Design review of a minibinder against an ArnR1-like winged helix protein

The target is an ArnR1-like winged helix-turn-helix domain-containing protein from Nitrosopumilaceae.

Target sequence: MKNKRSKLQIYFDVITAILVEKQNNSEISKTRLQHKSNTSYDKLLKYLDEMSEKGLIKLENEIDTTELGIKFHEDYSAVNDLIDEITQRLS

Starting binder sequence: MDEKKIAELLIELFEHLIKLAKIDQSWAWAGMKKRLRIFAKKLKKALKEAKSEVLKEVIEHVIDFIEAELNGEEVDLEELDAKLEDVKRKHNQ

Predicted complex (target, then binder):
């Protein structure tokens, strides 16, 4: 299988994983984030740094999303849904 | 083809794509690029059939944006915002 994820797909998957971990009302584990986002631990740490620098997450005492990160997550979903709907209407 | 509805959806898509590019201009990768090539071909066929000027304009803007991404070209985000606002205004007339 050669479906390498785009950088934005990886960011989307990381934010999804953060939201799921917060739902469990526990401290966010980087190990569990690694598993849920399907990436190596070293790569996860680099992505978290990149996402924090871009303002998509916070890395202070706990890992959390920002308002920009949530809006990004929504935008990414919307693009995929809109392409599908427009394609269907153009068929 | 419901040209007013399709233009509405394409304007919405254009706005979301610009927001993604503001986060990272390299927003598409291998699997997404294949999807985008297929989508662009469908848009080019729709452009030939389109009668509404607003629909033609937004189709062209979205094709141009997709092709820039596929070619690894950087886009001018302020220019794209201006194009988005222009088609939104025309669509609402």
């Amino acid at each position: 299988m050669k479906n390498k994820r785009s950088k934005l797909q990886i960011y989307f998957d990381v934010i999804t994983a953060i939201l799921v971990e917060k739902q469990n009302n526990s401290e966010i584990s980087k190990t569990r984030l690694q598993h849920k986002s399907n990436t190596s631990y070293d790569k996860l740490l680099k992505y978290l740094d990149e996402m924090s620098e871009k303002g998509l997450i916070k890395l202070e005492n706990e890992i959390d999303t920002t308002e920009l990160g949530i809006k990004f997550h929504e935008d990414y979903s919307a693009v995929n849904d809109l392409i599908d709907e427009i394609t269907q209407r153009l068929s | 083809m419901d040209e007013k509805k399709i233009a509405e959806l394409l304007i919405e898509l254009f706005e979301h794509l610009i927001k993604l590019a503001k986060i990272d201009q390299s927003w598409a990768w291998a699997g997404m690029k294949k999807r985008l090539r297929i989508f662009a071909k469908k848009l080019k066929k729709a452009l030939k059939e389109a009668k509404s000027e607003v629909l033609k304009e937004v189709i062209e803007h979205v094709i141009d944006f997709i092709e820039a991404e596929l070619n690894g070209e950087e886009v001018d985000l302020e220019e794209l915002d201006a194009k988005l606002e222009d088609v939104k205004r025309k669509h609402n007339q």

None of these binders has been made or assayed; all structures and binding effects are computed predictions.

1. The first candidate changes F to L at position 39, in binder helix 2, where the phenylalanine rests against target I83 and I86. The calculation favors it over the start, and it becomes the running best. L39 keeps both contacts, while binder M32 gains target I83 and binder W29 forms a hydrogen bond to target Y76, though a few other contacts lapse. The smaller hydrophobic side chain may let the helices settle together more easily.

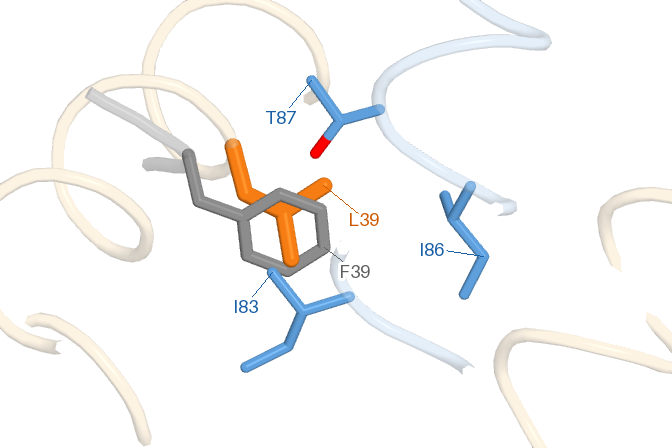
F to L at binder position 39 beside target I83, I86 and T87, with the old side chain gray, the new one orange and target residues blue. These views use one predicted model apiece and draw its polar contacts as dashes; the text follows the consensus of the predictions, so the two can differ.

2. Two substitutions come together: H to W at position 16 in helix 1, and R to Y at position 35 in helix 2. H16 hydrogen-bonds to target D75 and touches A78; R35 hydrogen-bonds to target N80, touches I83 and forms a salt bridge with D84. The pair is strongly disfavored and is dropped. The binder shifts, with W16 against target D75 and V79 and Y35 only grazing target S6 and Y76. Lost polar pairing is a likely cause, but neither substitution can be blamed separately.

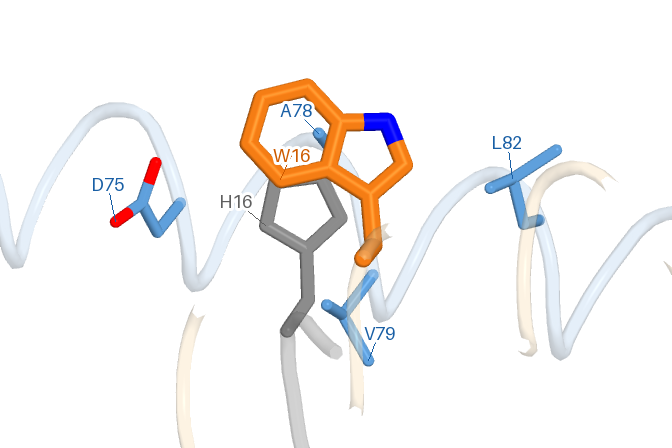
H to W at binder position 16, with target D75, A78, V79 and L82.

3. In helix 1, this candidate changes H to K at position 16 and L to M at position 17. H16 meets target D75 and A78, and L17 lies against target V79. The result is favored by the calculation, so both join L39 in the running best. K16 forms a salt bridge with target D75, despite the nearby positive charge of target K71, and M17 retains the V79 contact. The new charge pair plausibly helps, although its effect is not isolated.

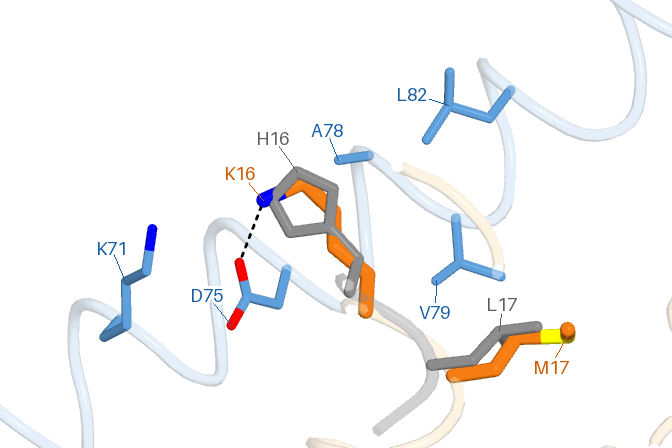
H to K at binder position 16 and L to M at 17, near target K71, D75, A78 and V79.

4. Next is D to Y at position 24, a loop residue that touches target L8. The calculation strongly disfavors this candidate, and the running best stands. Y24 lies against target F72 instead, while binder M17 loses target V79 and binder L20 loses target L8. A bulky ring here may unsettle the seating of the adjoining helix.

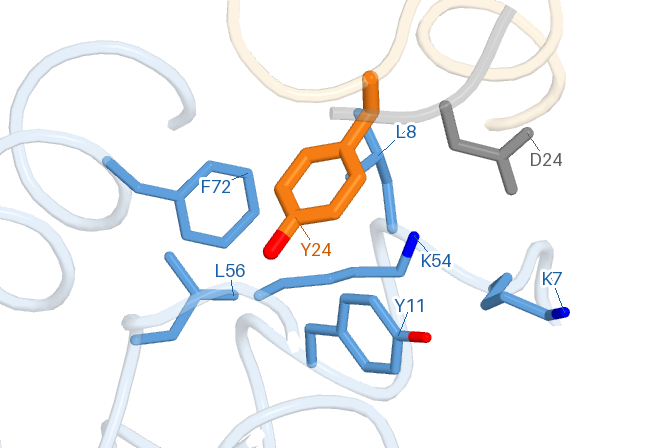
D to Y at binder position 24, with target L8, Y11, K54 and F72.

5. The substitution L to K at position 13 alters a helix 1 residue nestled among target V79, L82 and I86. It is disfavored by a wide margin, so the leucine stays. K13 still reaches L82 and I86 but loses V79. The probable cost is placing a charge in a hydrophobic patch with no acidic partner to compensate.

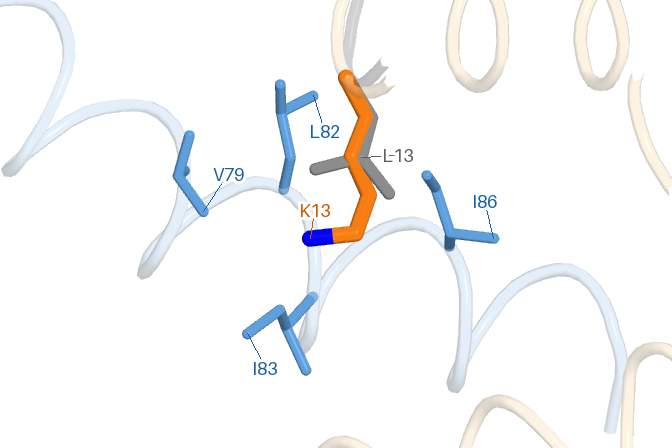
L to K at binder position 13, among target V79, L82, I83 and I86.

6. This candidate combines L to F at position 20 in helix 1 with D to F at position 24 in the loop. L20 contacts target L8, F72, D75, Y76 and V79, and D24 also touches L8. The calculation strongly disfavors the combination, and neither change is kept. F20 retains target F72, D75 and Y76, F24 meets target L68 and F72, and neither reaches L8. Crowding seems likely, but a ring at 24 is already costly in candidate 4, so the effect of F20 is unresolved.

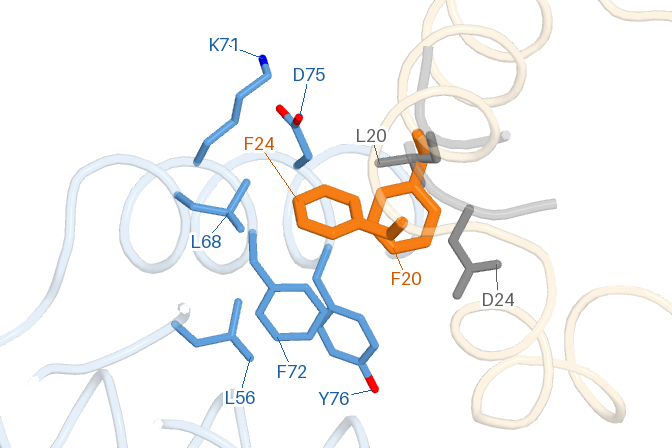
L to F at binder position 20 and D to F at 24, near target L68, F72, D75 and Y76, with the old binder laid onto the new pose.

7. Early in helix 1, I to L at position 6 replaces a side chain touching target R89 and L90. The calculation has no clear preference, leaving the running best in place. L6 holds L90 and gives up R89, which suggests that the latter contact matters little at this position.

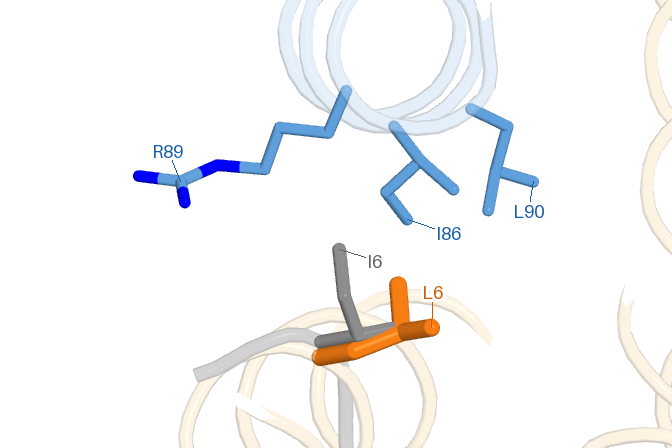
I to L at binder position 6, beside target I86, R89 and L90.

8. Here the change is L to I at position 20, the helix 1 residue surrounded by target L8, F72, D75, Y76 and V79. It is neither favored nor disfavored, and L20 remains. I20 keeps all those neighbors except L8, while the binder loop gains hydrogen bonds from the W27 backbone to target S6 and from W29 to target Q9. The site appears to accept either branching pattern in a hydrophobic residue of this size.

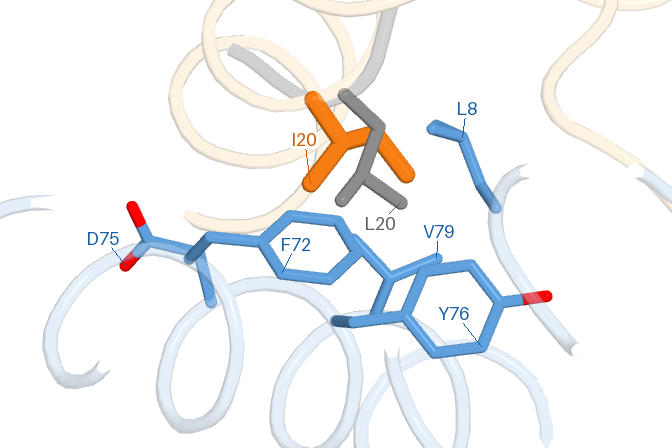
L to I at binder position 20, among target L8, F72, D75, Y76 and V79.

9. The candidate pairs K to M at position 5 in helix 1 with K to R at position 42 in helix 2. K5 lies against the similarly charged target R89, and K42 against target T87 and L90. The calculation rates it level with the running best, and both lysines stay. M5 touches R89 without the charge repulsion; R42 adds target S91 and a hydrogen bond to the T87 backbone. These apparent gains leave the flat result unexplained.

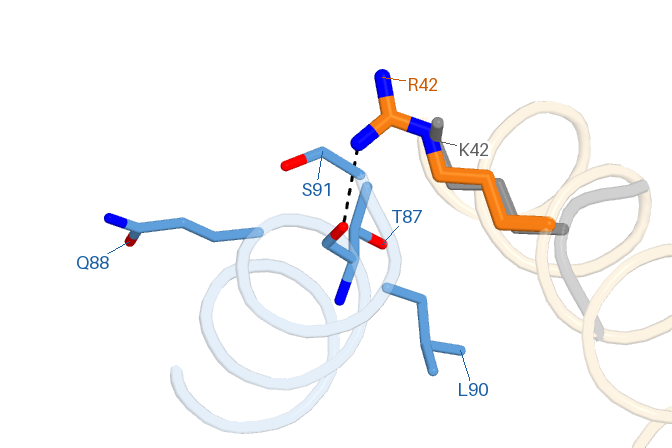
K to R at binder position 42, with target T87, Q88, L90 and S91.

10. In helix 1, L to F at position 9 enlarges a residue that contacts target E85, I86 and R89. The calculation is essentially indifferent, and the change is not carried forward. F9 additionally reaches target L82, but binder K5 loses target R89 and binder L20 loses target D75. The ring may simply trade some contacts for others.

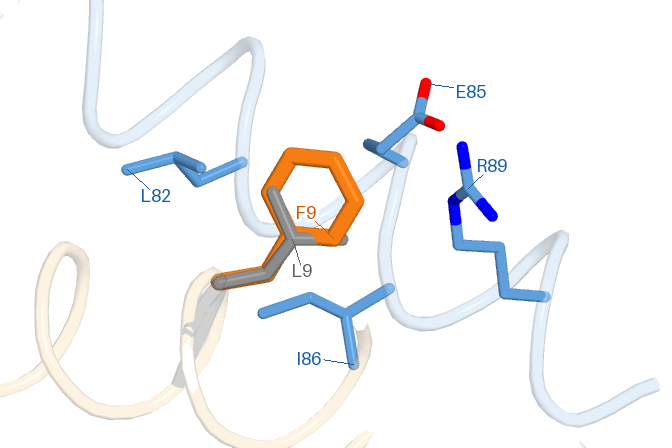
F replacing L at binder position 9, beside target L82, E85, I86 and R89.

11. The loop substitution W to V at position 29 removes a large ring lying against target Q9, Y76 and N80. This candidate comes out about even, so the running best is unchanged. V29 touches only Q9, and binder L9 gains target L82. The tryptophan's contacts seem to bring little net benefit.

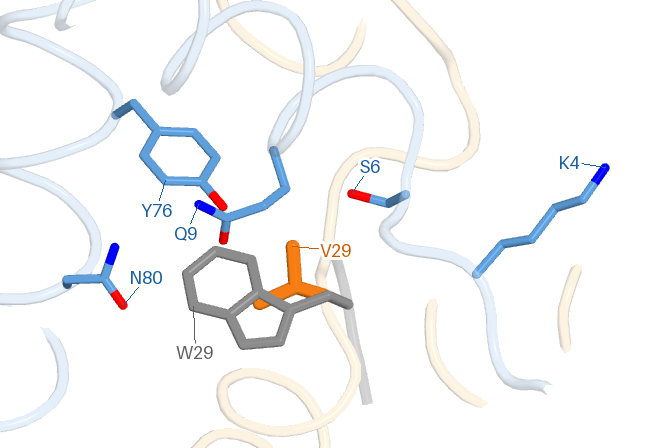
W to V at binder position 29, near target S6, Q9, Y76 and N80.

12. With L to S at position 9, a small polar residue replaces the helix 1 leucine beside target E85, I86 and R89. The calculation favors neither version, and L9 is retained. S9 touches I86 and hydrogen-bonds to R89, while binder K5 and I6 lose their R89 contacts. Since phenylalanine and serine are both tolerated, this position probably depends little on side-chain size.

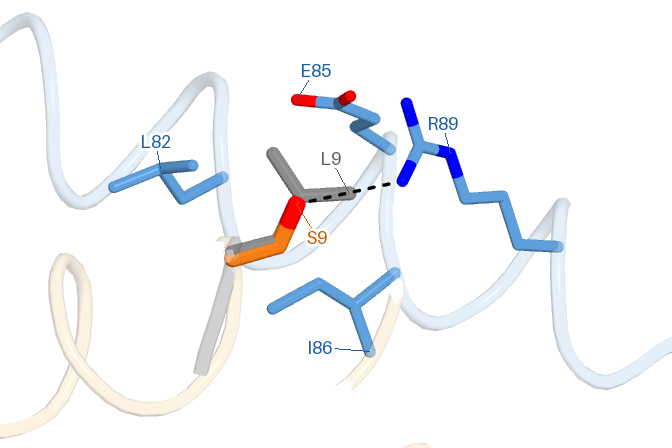
L to S at binder position 9, with target L82, E85, I86 and R89.

13. This candidate makes E to H at position 12 in helix 1 and I to S at position 38 in helix 2. E12 rests on target L82, whereas I38 only brushes target T87. No clear preference emerges, and neither is adopted. H12 keeps L82, and S38 has no consistent target contact. Both positions appear peripheral, which would account for their tolerance.

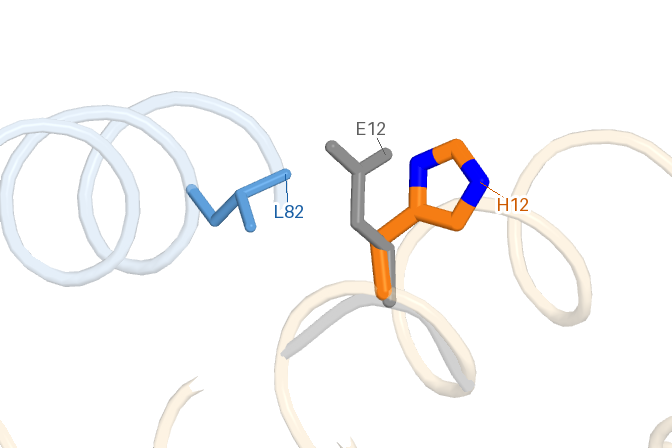
E to H at binder position 12, beside target L82.

14. The next pair is K to H at position 19 in helix 1 and M to S at position 32 in helix 2. K19 sits near the positive target K71, and M32 covers target V79 and I83. The calculation finds the pair about equal to the running best, which stands. H19 touches K71 and hydrogen-bonds to target D75, while S32 scarcely reaches target N80. A gain at one site could offset a loss at the other, or both could be neutral.

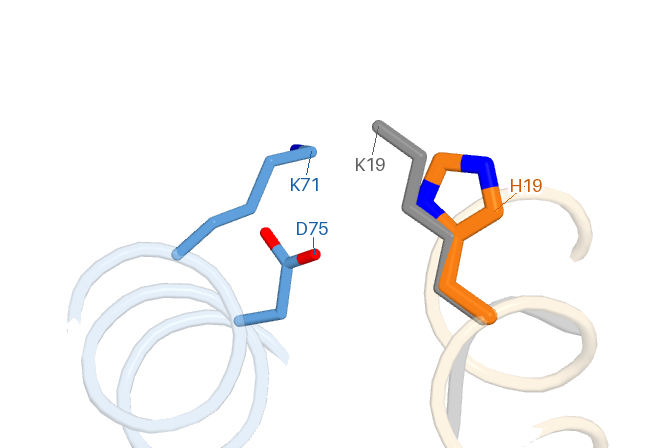
K to H at binder position 19, with target K71 and D75.

15. Here I to D at position 23 in helix 1 accompanies L to M at position 43 in helix 2. I23 contacts target L8, Y11, L56 and F72, with a backbone hydrogen bond to K54; L43 touches target L90. The candidate is heavily disfavored and is set aside. D23 loses those contacts and sits near the negative target D75, binder K16 loses its salt bridge, and M43 only skims L90. Exchanging a hydrophobic anchor for a repelling charge is the likelier cause, though M43 may contribute.

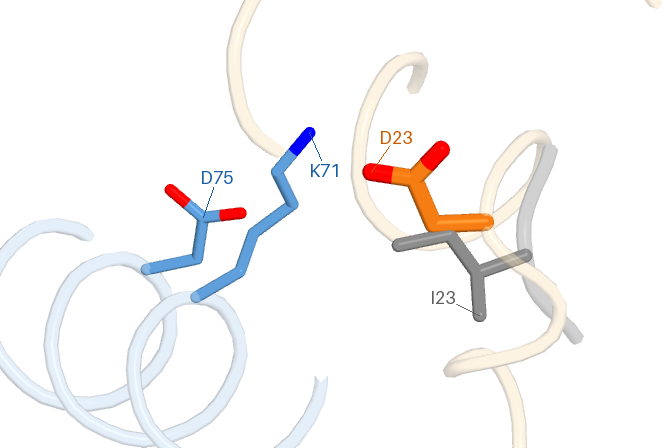
I to D at binder position 23, near target K71 and D75, with the old binder laid onto the new pose.

16. Both substitutions lie in helix 1: L to Y at position 9 and L to V at position 13. L9 meets target E85, I86 and R89, and L13 meets target V79, L82 and I86. The calculation leans neither way, so both leucines remain. Y9 adds L82 and a hydrogen bond to R89, while V13 loses V79. Lysine at 13 loses the same contact and fares far worse, which points to its charge, although Y9 may be compensating here.

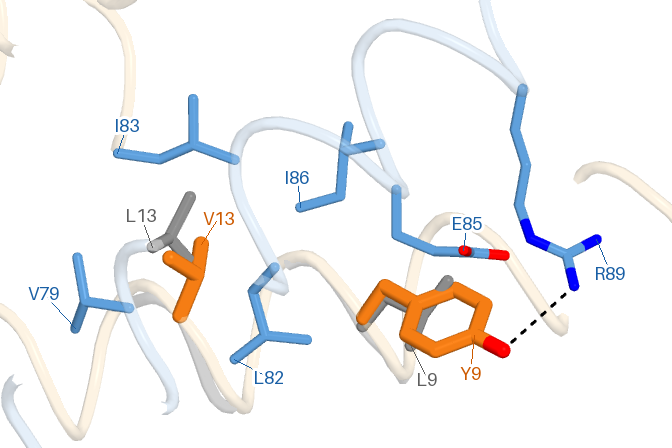
L to Y at binder position 9 and L to V at 13, with target V79, L82, I86 and R89.

17. Also in helix 1, this candidate joins L to Q at position 10 with L to R at position 20. L10 touches target I86, and L20 sits among target L8, F72, D75, Y76 and V79. It is strongly disfavored by the calculation and is not kept. The binder cannot be placed reliably, so its new contacts are unknown. Polar groups at these largely hydrophobic sites probably disrupt the interface, but their separate effects cannot be told apart.

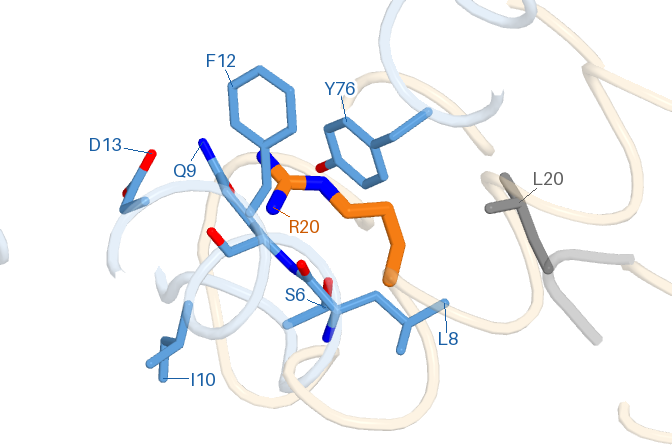
L to R at binder position 20, with target L8, Q9, F12 and Y76, shown with the variant laid onto the earlier design's pose.

18. The substitution W to S at position 29 replaces the loop tryptophan that contacts target Q9, Y76 and N80. The calculation favors it, and it enters the running best. S29 makes only glancing contact with target S6, Q9 and Y76; binder M32 gains Y76, and binder I23 loses target L56. Because valine here is neutral, removing the ring is not a sufficient explanation. A still smaller, polar residue may suit this loop better and let helix 2 approach Y76.

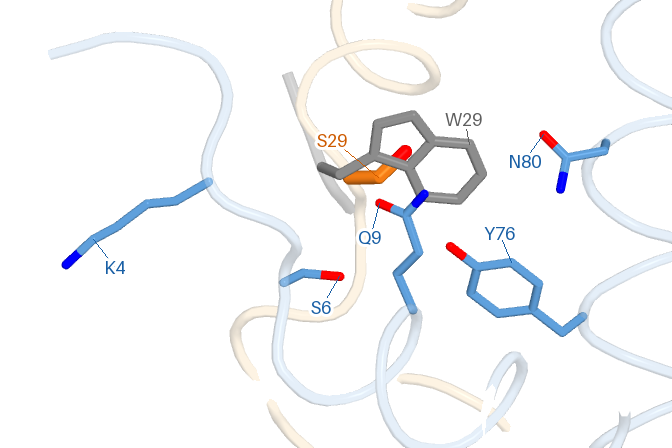
W to S at binder position 29, near target S6, Q9, Y76 and N80.

The best design overall is candidate 18, which the calculation strongly favors over the start and models with a confident interface. It carries H to K at position 16, L to M at position 17, W to S at position 29 and F to L at position 39.

Final binder sequence: MDEKKIAELLIELFEKMIKLAKIDQSWASAGMKKRLRILAKKLKKALKEAKSEVLKEVIEHVIDFIEAELNGEEVDLEELDAKLEDVKRKHNQ

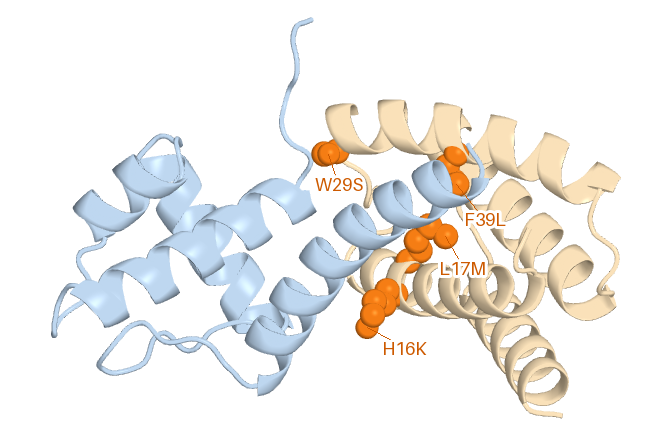
The final complex, with the target pale blue, the binder pale orange and side chains that differ from the start as orange spheres.

The predictions favor a binder that lays medium-sized hydrophobic side chains along the target helix from F72 to L90. Binder L13 covers target V79, L82 and I86, while binder L20 and I23 occupy the region around target L8 and F72; isoleucine also serves at 20. On helix 2, leucine is preferred to phenylalanine at 39, against target I83 and I86.

Beside this hydrophobic strip, the favored design pairs positive residues with the target's acids: binder K16 with target D75, and binder R35 with target D84. The support for both, and for binder M17, comes from paired substitutions. At loop position 29, small, polar serine is preferred to tryptophan or valine. Binder positions 5, 6, 9, 12, 19, 32, 38 and 42 accept the changes tried, many in pairs, without predicted gain.

The clearest things to avoid are lysine at binder position 13 and an aromatic ring at 24. On the less direct evidence of paired substitutions, the predictions also argue against charge at 20 or 23, a polar residue at 10, and aromatics replacing the polar contacts at 16 and 35.